# Editing a minibinder against the GlcT PRD domain

How does a small helical protein cover a surface that is partly charged and partly oily? The target site, on the PRD domain of GlcT from Staphylococcus epidermidis, combines arginines and histidines with aromatic rings, methionines and a loop whose backbone can form hydrogen bonds. A binder has to shield the nonpolar groups from water without leaving buried polar groups unpartnered.

Target sequence: DISVINKLINKSITIIETDLQHSIDKQTIQYQRFIRHIQFLIYRLTKGEYLEAQENFISMIKTMYPRSFNTAYKILKMIQREFSVYVYEAEIVYLTLHINHFEVQISSE

Starting binder, 65 residues: MTEEEIEKAFRNQNAPAISYLIKNADKKLIKRMRKVAKRLASESPEDADIGDQIESIIEVIEELQ

Folding the sequences together gives this model.
Amino acid sequence: DISVINKLINKSITIIETDLQHSIDKQTIQYQRFIRHIQFLIYRLTKGEYLEAQENFISMIKTMYPRSFNTAYKILKMIQREFSVYVYEAEIVYLTLHINHFEVQISSE
Amino acid sequence: MTEEEIEKAFRNQNAPAISYLIKNADKKLIKRMRKVAKRLASESPEDADIGDQIESIIEVIEELQ
């Protein structure tokens, strides 16, 4: 459902902006990539599909990008509540990387 | 890994294959990954998302070097 997707995107952006204490520039390729990723994440959930990742890879990403990882976790928990489903922790890997792009971009301003 | 194997690994979310790339990537393999990602970026939105995933993994590899 398009309205559900837009609702989840808006909630995700709010979580990110709250954690970064800064607005996201929506006129960037990083924003477009994030929106696309969220759309396909939601699509995978509706199909019962999932992203796999090895435990040590997830741990590595958490160690490399701890702030972005925490923000990604909040977004996944929000999505789990909205759909009443379990979201595989491996989804956190790519979401963390997308959020890190925003963090780096803001820090370089 | 070949360009085809790289593309299939990401399309199928093959975690062992992706972990192999992270652990074993050299300049030649990274160049191959970039070529696949660039091609996918110009195709369908679904393909572009896959390309984005490949680029993200390249960034992880380069951070570890």

All structures and changes in binding described here come from computation, not from experiment.

At the start, the binder relies mostly on helix 4. Its Glu46, Ala48 and Asp49 lie against the target's Arg36 and Phe40 patch, and its Asp52 forms salt bridges with target Arg33 and Arg36. The rest of the helix meets target Phe57, Met64, Tyr94, Leu97 and His101. Elsewhere, binder Gln13 touches target Leu51, and binder Ile22 touches target Phe57.

Each step edits the parent, meaning the best design so far, and is compared with it. Edits always name binder residues.

## Step 1: Ser19Thr and Pro45Phe

With Ser19Thr and Pro45Phe together, computed binding stays about level. In binder helix 2, Thr19 only grazes target Phe57. In helix 4, Phe45 rests against target Arg36 and Phe40, which the proline hardly reaches, and binder Asp49 gains a hydrogen bond to target His37. The added contact brings no net benefit, and neither edit is kept.

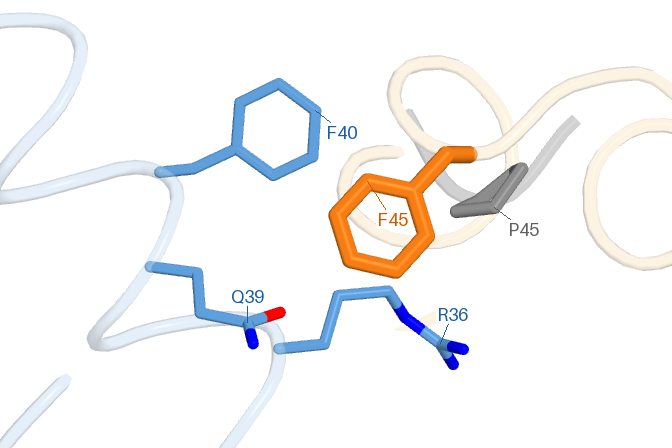
Pro45Phe near target Arg36, Gln39 and Phe40, with the old side chain gray, the new one orange and target residues blue. Only one of the repeated predictions is pictured each time, with dashes for its possible hydrogen bonds; the text counts only contacts that most of the models share.

## Step 2: Ile57Tyr

Ile57Tyr, in helix 4, makes the modelled interaction weaker. Both side chains lie against target Phe57 and Tyr94, and the tyrosine adds a hydrogen bond to the latter. However, binder Ser56 loses target Leu97, and binder Leu64 loses target Met64. The larger ring may shift the helix at a cost the new bond cannot repay. The isoleucine stays.

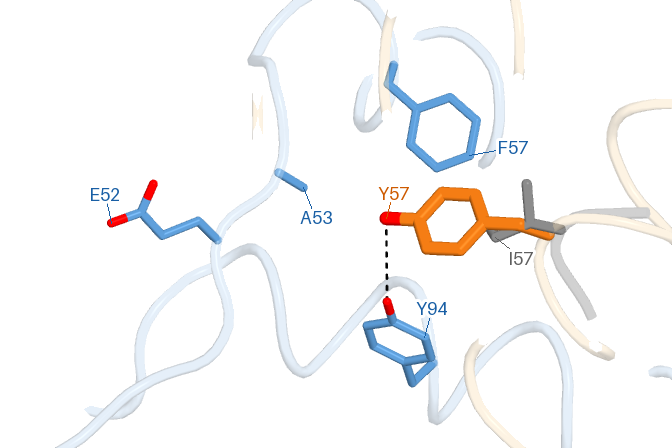
Ile57Tyr beside target Phe57 and Tyr94.

## Step 3: Ala15Ser and Glu59Asp

The design carrying Ala15Ser and Glu59Asp is predicted to bind more tightly. In helix 2, the alanine only brushes target Ala53 and Gln54, whereas serine settles against both and hydrogen-bonds to the Gln54 backbone. In helix 4, the shorter aspartate keeps the glutamate's hydrogen bond to target His101 but no longer packs against it. This step alone cannot divide the credit. Both edits enter the new parent.

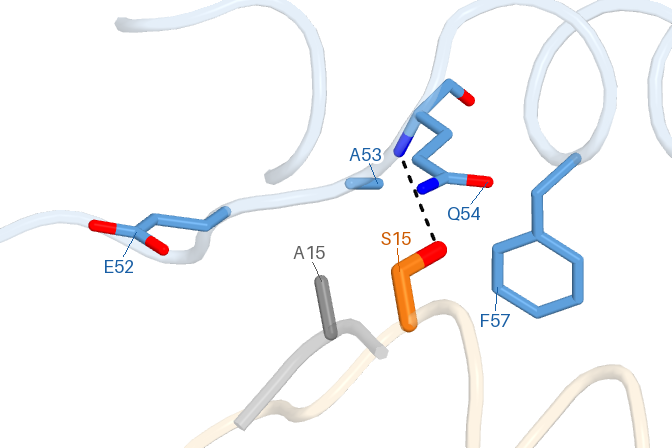
Ala15Ser beside target Glu52, Ala53, Gln54 and Phe57.

## Step 4: Glu63Val

Glu63Val leaves computed binding essentially unchanged. Near the end of helix 4, the glutamate touches and hydrogen-bonds to target Tyr65, while valine leans on target Met64 instead. A polar contact seems to be traded for a nonpolar one of similar worth, and the parent retains glutamate.

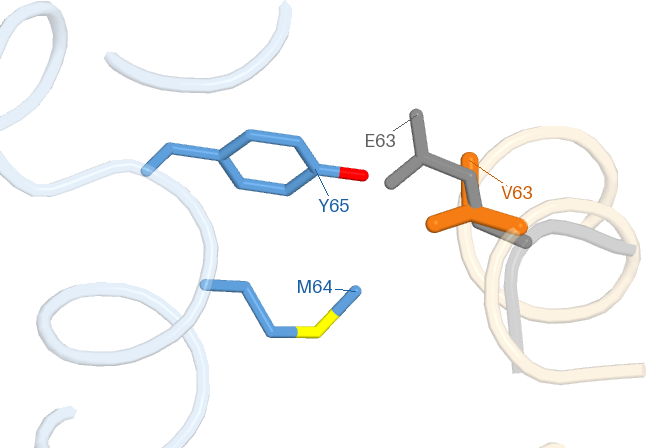
Glu63Val with target Met64 and Tyr65.

## Step 5: Pro45Val

After Pro45Val, computed binding goes down slightly. Valine sits on target Phe40 as proline does. Binder Glu55 gains contact with target Arg33, but binder Ile22 leaves target Met60, and binder Asp49 loses a salt bridge to target Arg44. The small cost may come from these indirect changes. The edit is dropped.

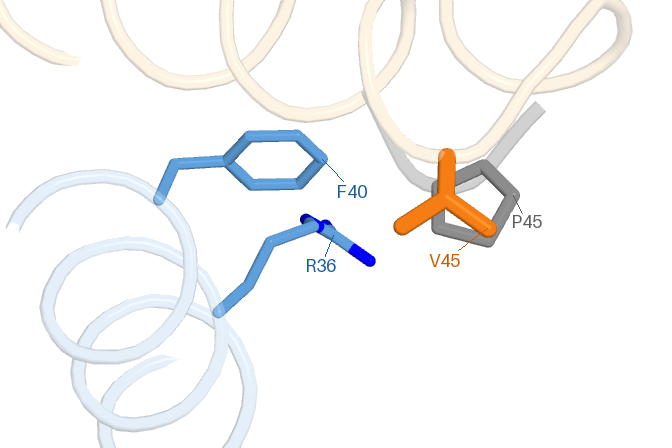
Pro45Val next to target Arg36 and Phe40.

## Step 6: Ser15Ala

The reversal Ser15Ala leaves the modelled interaction about as strong as before. Alanine still touches target Ala53 but gives up the packing and backbone hydrogen bond at target Gln54, while binder Ser19 picks up a hydrogen bond to that residue. Since this variant retains binder Asp59, it suggests that Glu59Asp supplies much of the gain in step 3. The parent keeps Ser15.

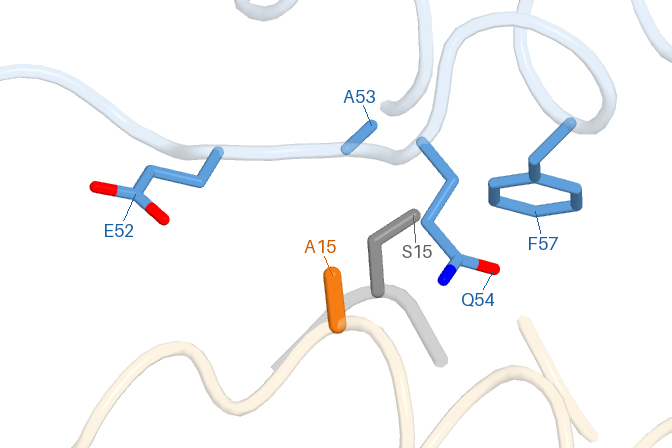
Ser15Ala near target Ala53 and Gln54.

## Step 7: Ile57Phe and Glu63Leu

Combining Ile57Phe with Glu63Leu sends computed binding down sharply. In the parent, the isoleucine contacts target Tyr94 and the glutamate hydrogen-bonds to target Tyr65. The edited binder cannot be placed reliably, so its contacts cannot be interpreted. Crowding by a ring at binder position 57 would agree with step 2, but neither edit is isolated here. Both are discarded.

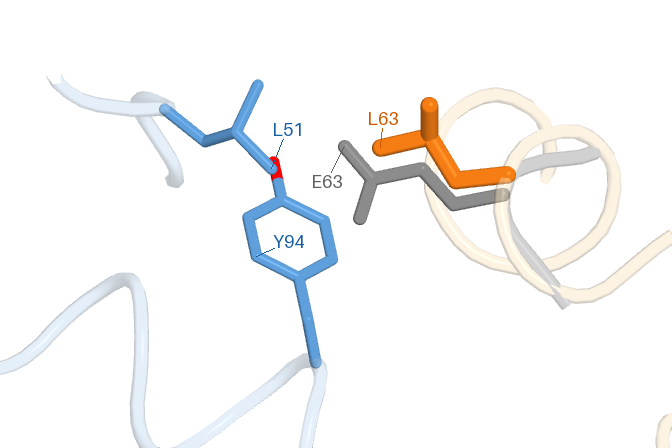
Glu63Leu with target Leu51 and Tyr94, the old binder overlaid on the new pose.

## Step 8: Phe10Tyr

With Phe10Tyr in helix 1, the design is predicted to bind more weakly. Either ring makes only glancing contact with target Tyr94, so the local contacts do not explain the result. The added hydroxyl may disturb helix 2, where binder Ser15 and Pro16 stop packing against target Gln54 and binder Ile18 leaves target Phe57, although other contacts form. Phenylalanine is retained.

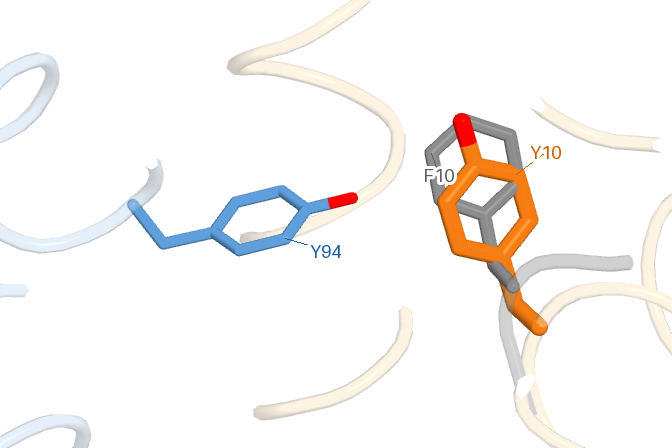
Phe10Tyr and target Tyr94.

## Step 9: Ala48Trp and Gln53Phe

The modelled interaction gets much weaker with Ala48Trp and Gln53Phe. In the parent's helix 4, the alanine lies against target Arg36 and the glutamine against target Tyr94. With both replaced, no dependable arrangement of the complex emerges. The large rings may not fit where the helix approaches the target closely, though either edit alone could be responsible. Neither is carried forward.

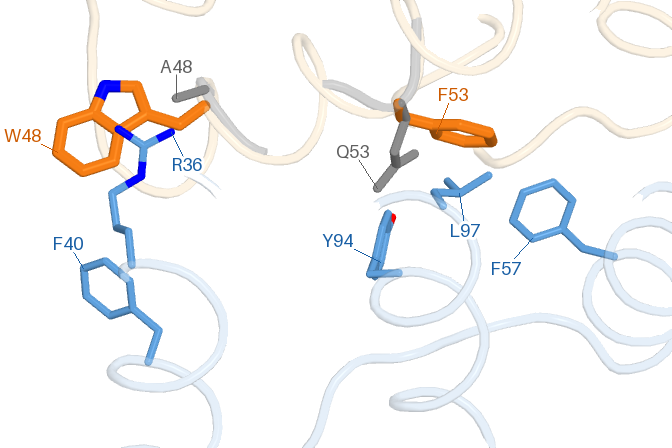
Ala48Trp and Gln53Phe with target Arg36, Phe40, Tyr94 and Leu97, the old binder overlaid on the new pose.

## Step 10: Ser19Glu

Computed binding goes up with Ser19Glu. From helix 2, serine scarcely reaches target Phe57. Glutamate lies against target Phe57 and Met60 and hydrogen-bonds to the Phe57 backbone. Reach probably matters, since the short threonine in step 1 also makes little contact: glutamate offers methylene groups for packing and a carboxylate that can accept a bond from a backbone NH. This design becomes the parent.

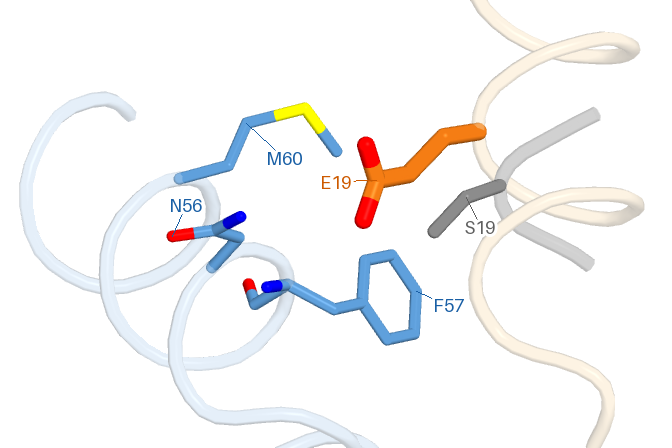
Ser19Glu beside target Asn56, Phe57 and Met60.

## Step 11: Glu46Arg

Glu46Arg makes little difference to computed binding. Both side chains extend from helix 4 onto target Phe40, and arginine also reaches target Tyr43. Tolerance of a charge reversal suggests that this contact depends on the hydrocarbon part of the side chain more than on its tip. The parent is unchanged.

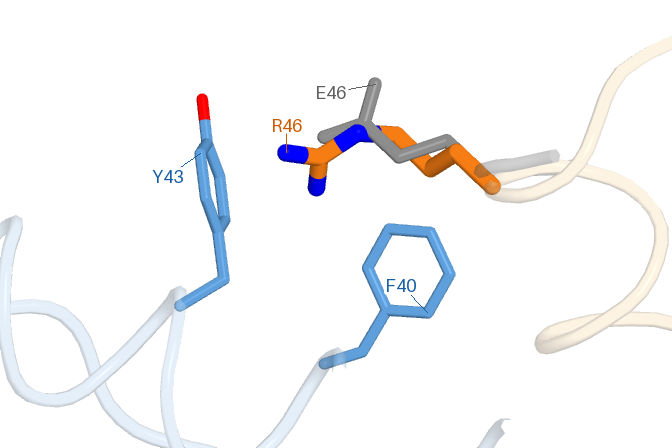
Glu46Arg with target Phe40 and Tyr43.

## Step 12: Ser56Asn

The Ser56Asn variant is predicted to bind about as tightly as the parent. Asparagine preserves this helix 4 position's contact with target Leu97 and adds a hydrogen bond to target His101. Meanwhile, binder Gln13 moves from target Glu52 to Tyr94, and binder Ser15 loses packing against target Gln54 and Phe57. Gains and losses may cancel, and serine stays.

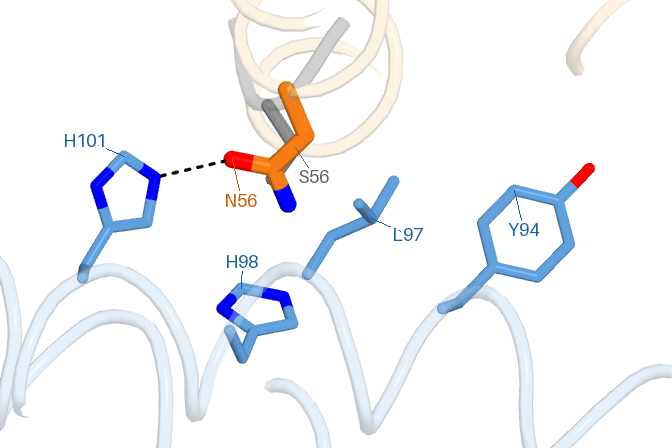
Ser56Asn among target Tyr94, Leu97, His98 and His101.

## Step 13: Ser15Leu and Pro45Tyr

Together, Ser15Leu and Pro45Tyr weaken the modelled interaction. Leucine reaches target Ala90 but cannot make serine's hydrogen bond to the target Gln54 backbone. Tyrosine keeps the contact with target Phe40, adds target Arg36 and Gln39, and hydrogen-bonds to the latter. Binder Glu19, however, loses its packing against target Phe57. Because a ring at binder position 45 is tolerated in step 1, leucine's bulk is a plausible but unproven cause. Both edits are dropped.

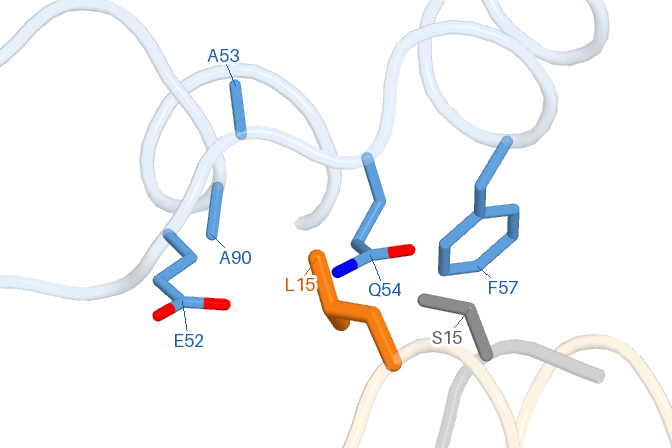
Ser15Leu near target Gln54, Phe57 and Ala90.

## Step 14: Ala48Gln

With Ala48Gln, computed binding goes down. Glutamine keeps alanine's contact with target Arg36 and adds a hydrogen bond to it. Yet binder Gln13, Glu19 and Glu55 lose packing against target Glu52, Phe57 and Arg33, respectively. Making room for a longer side chain may alter how the whole binder sits, so alanine remains.

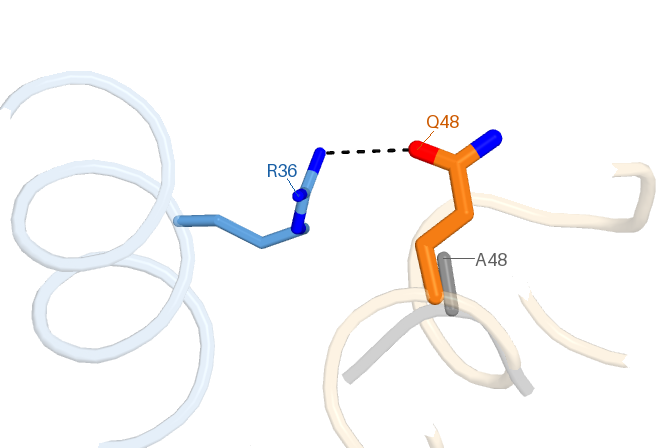
Ala48Gln against target Arg36.

## Step 15: Leu64Gln

Leu64Gln makes the modelled interaction stronger. At the end of helix 4, both leucine and glutamine touch target Met64, so this contact does not explain the gain. New hydrogen bonds appear elsewhere, from binder Gln13 to the target Glu52 backbone and from binder Glu19 to target Asn56. A polar residue may suit the helix end and let the binder settle differently. The edit joins the parent.

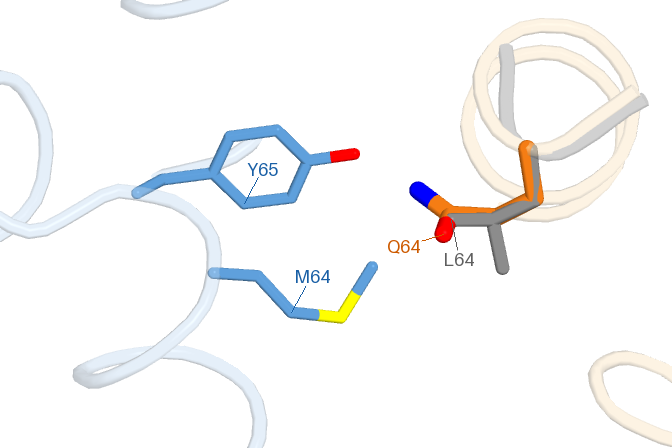
Leu64Gln beside target Met64 and Tyr65.

## Step 16: Asp49Phe

Computed binding holds roughly steady with Asp49Phe. In helix 4, aspartate lies against target Arg36 and Phe40, and the ring extends this footprint to target His37 and Leu51. The extra packing may only offset the removal of a negative charge near the target's arginines. The parent keeps aspartate.

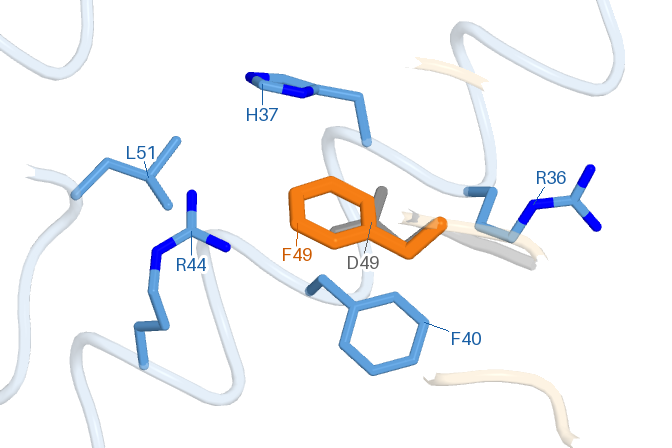
Asp49Phe among target Arg36, His37, Phe40, Arg44 and Leu51.

## Step 17: Gln53Ile

The Gln53Ile variant is predicted to bind far more weakly. Glutamine rests against target Tyr94, whereas with isoleucine the binder has no trustworthy placement. A branched, nonpolar side chain may fit poorly in a space suited to a flexible, polar one. This single edit exposes the position's sensitivity and makes Gln53Phe a plausible contributor in step 9. Glutamine stays.

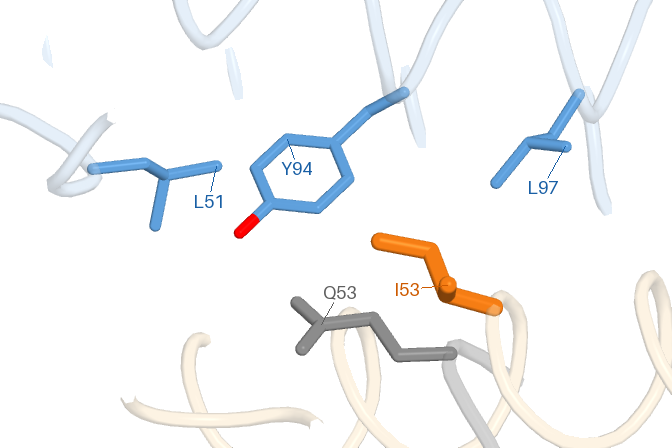
Gln53Ile with target Leu51, Tyr94 and Leu97.

## Step 18: Pro16Ala and Ser56Asn

Pairing Pro16Ala with Ser56Asn lowers computed binding greatly. In helix 2, alanine hardly reaches target Gln54, on which the proline rests. Asparagine keeps target Leu97 and again bonds to target His101, but lacks serine's contact with target Tyr94. Binder Gln13 also lets go of target Glu52. Ser56Asn alone is neutral in step 12, which points toward the loss of the rigid proline, although the parent differs and the edits may interact. Neither is kept.

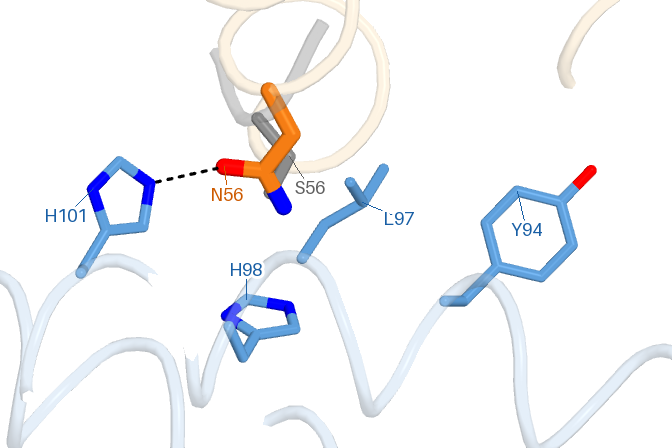
Ser56Asn near target Tyr94, Leu97 and His101.

## Step 19: Pro45Val

On the current parent, Pro45Val leaves the modelled interaction about the same. Valine again takes over proline's contact with target Phe40. Binder Gln13 loses its hydrogen bond to the target Glu52 backbone, and binder Gln64 leaves target Met64, without an evident cost. As in step 5, valine offers no advantage, and proline remains.

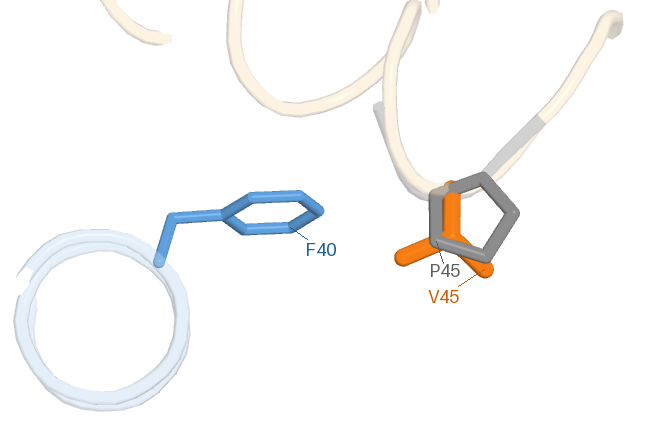
Pro45Val against target Phe40.

## The resulting design

The best design is the one from step 15, carrying Ala15Ser, Ser19Glu, Glu59Asp and Leu64Gln. It is predicted to bind far more tightly than the starting binder, and its interface is modelled with confidence.

Final sequence: MTEEEIEKAFRNQNSPAIEYLIKNADKKLIKRMRKVAKRLASESPEDADIGDQIESIIDVIEEQQ

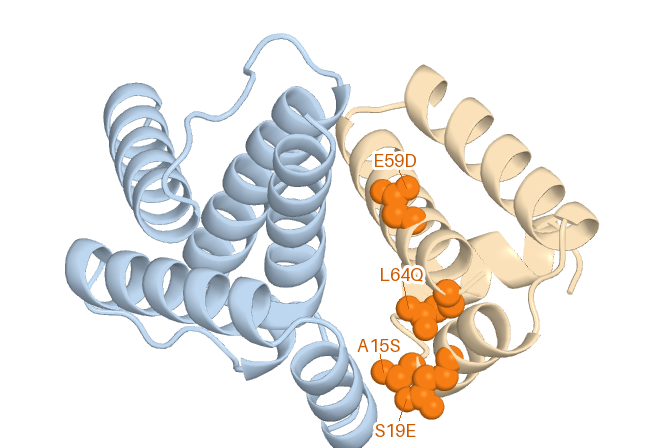
The whole final complex, with the target pale blue, the binder pale orange and side chains that differ from the start as orange spheres.

## What this target wants from a binder

The predictions favor an interface carried by binder helix 4. At one end, its Pro45, Glu46, Ala48 and Asp49 cover target Arg36 and Phe40, while its Asp52 pairs with target Arg33 and Arg36. In the middle, binder Gln53, Ser56, Ile57 and Val60 cover target Tyr94 and Leu97. The preferred binder side chains are a small one at 48, glutamine at 53 and an aliphatic one at 57. Toward the far end, the models favor glutamine at 64 and probably the short aspartate at 59, which bonds to target His101. Binder Asp52 and Val60 are never edited, so their roles rest on contacts alone.

Binder helix 2 and the preceding loop supply a second patch, along target Leu51 to Phe57. Here the predictions favor the reach of glutamate at binder position 19, probably a small residue at 15 and proline at 16. In binder helix 1, phenylalanine is preferred to tyrosine at 10.

The predictions argue against rings at binder position 57, added bulk at 48 and hydrophobic replacements at 53. Binder positions 45, 46, 49 and 63 tolerate some quite different side chains without improving computed binding. An added hydrogen bond or a wider footprint does not by itself make the modelled interaction stronger, so each edit has to be weighed against what it displaces across both patches.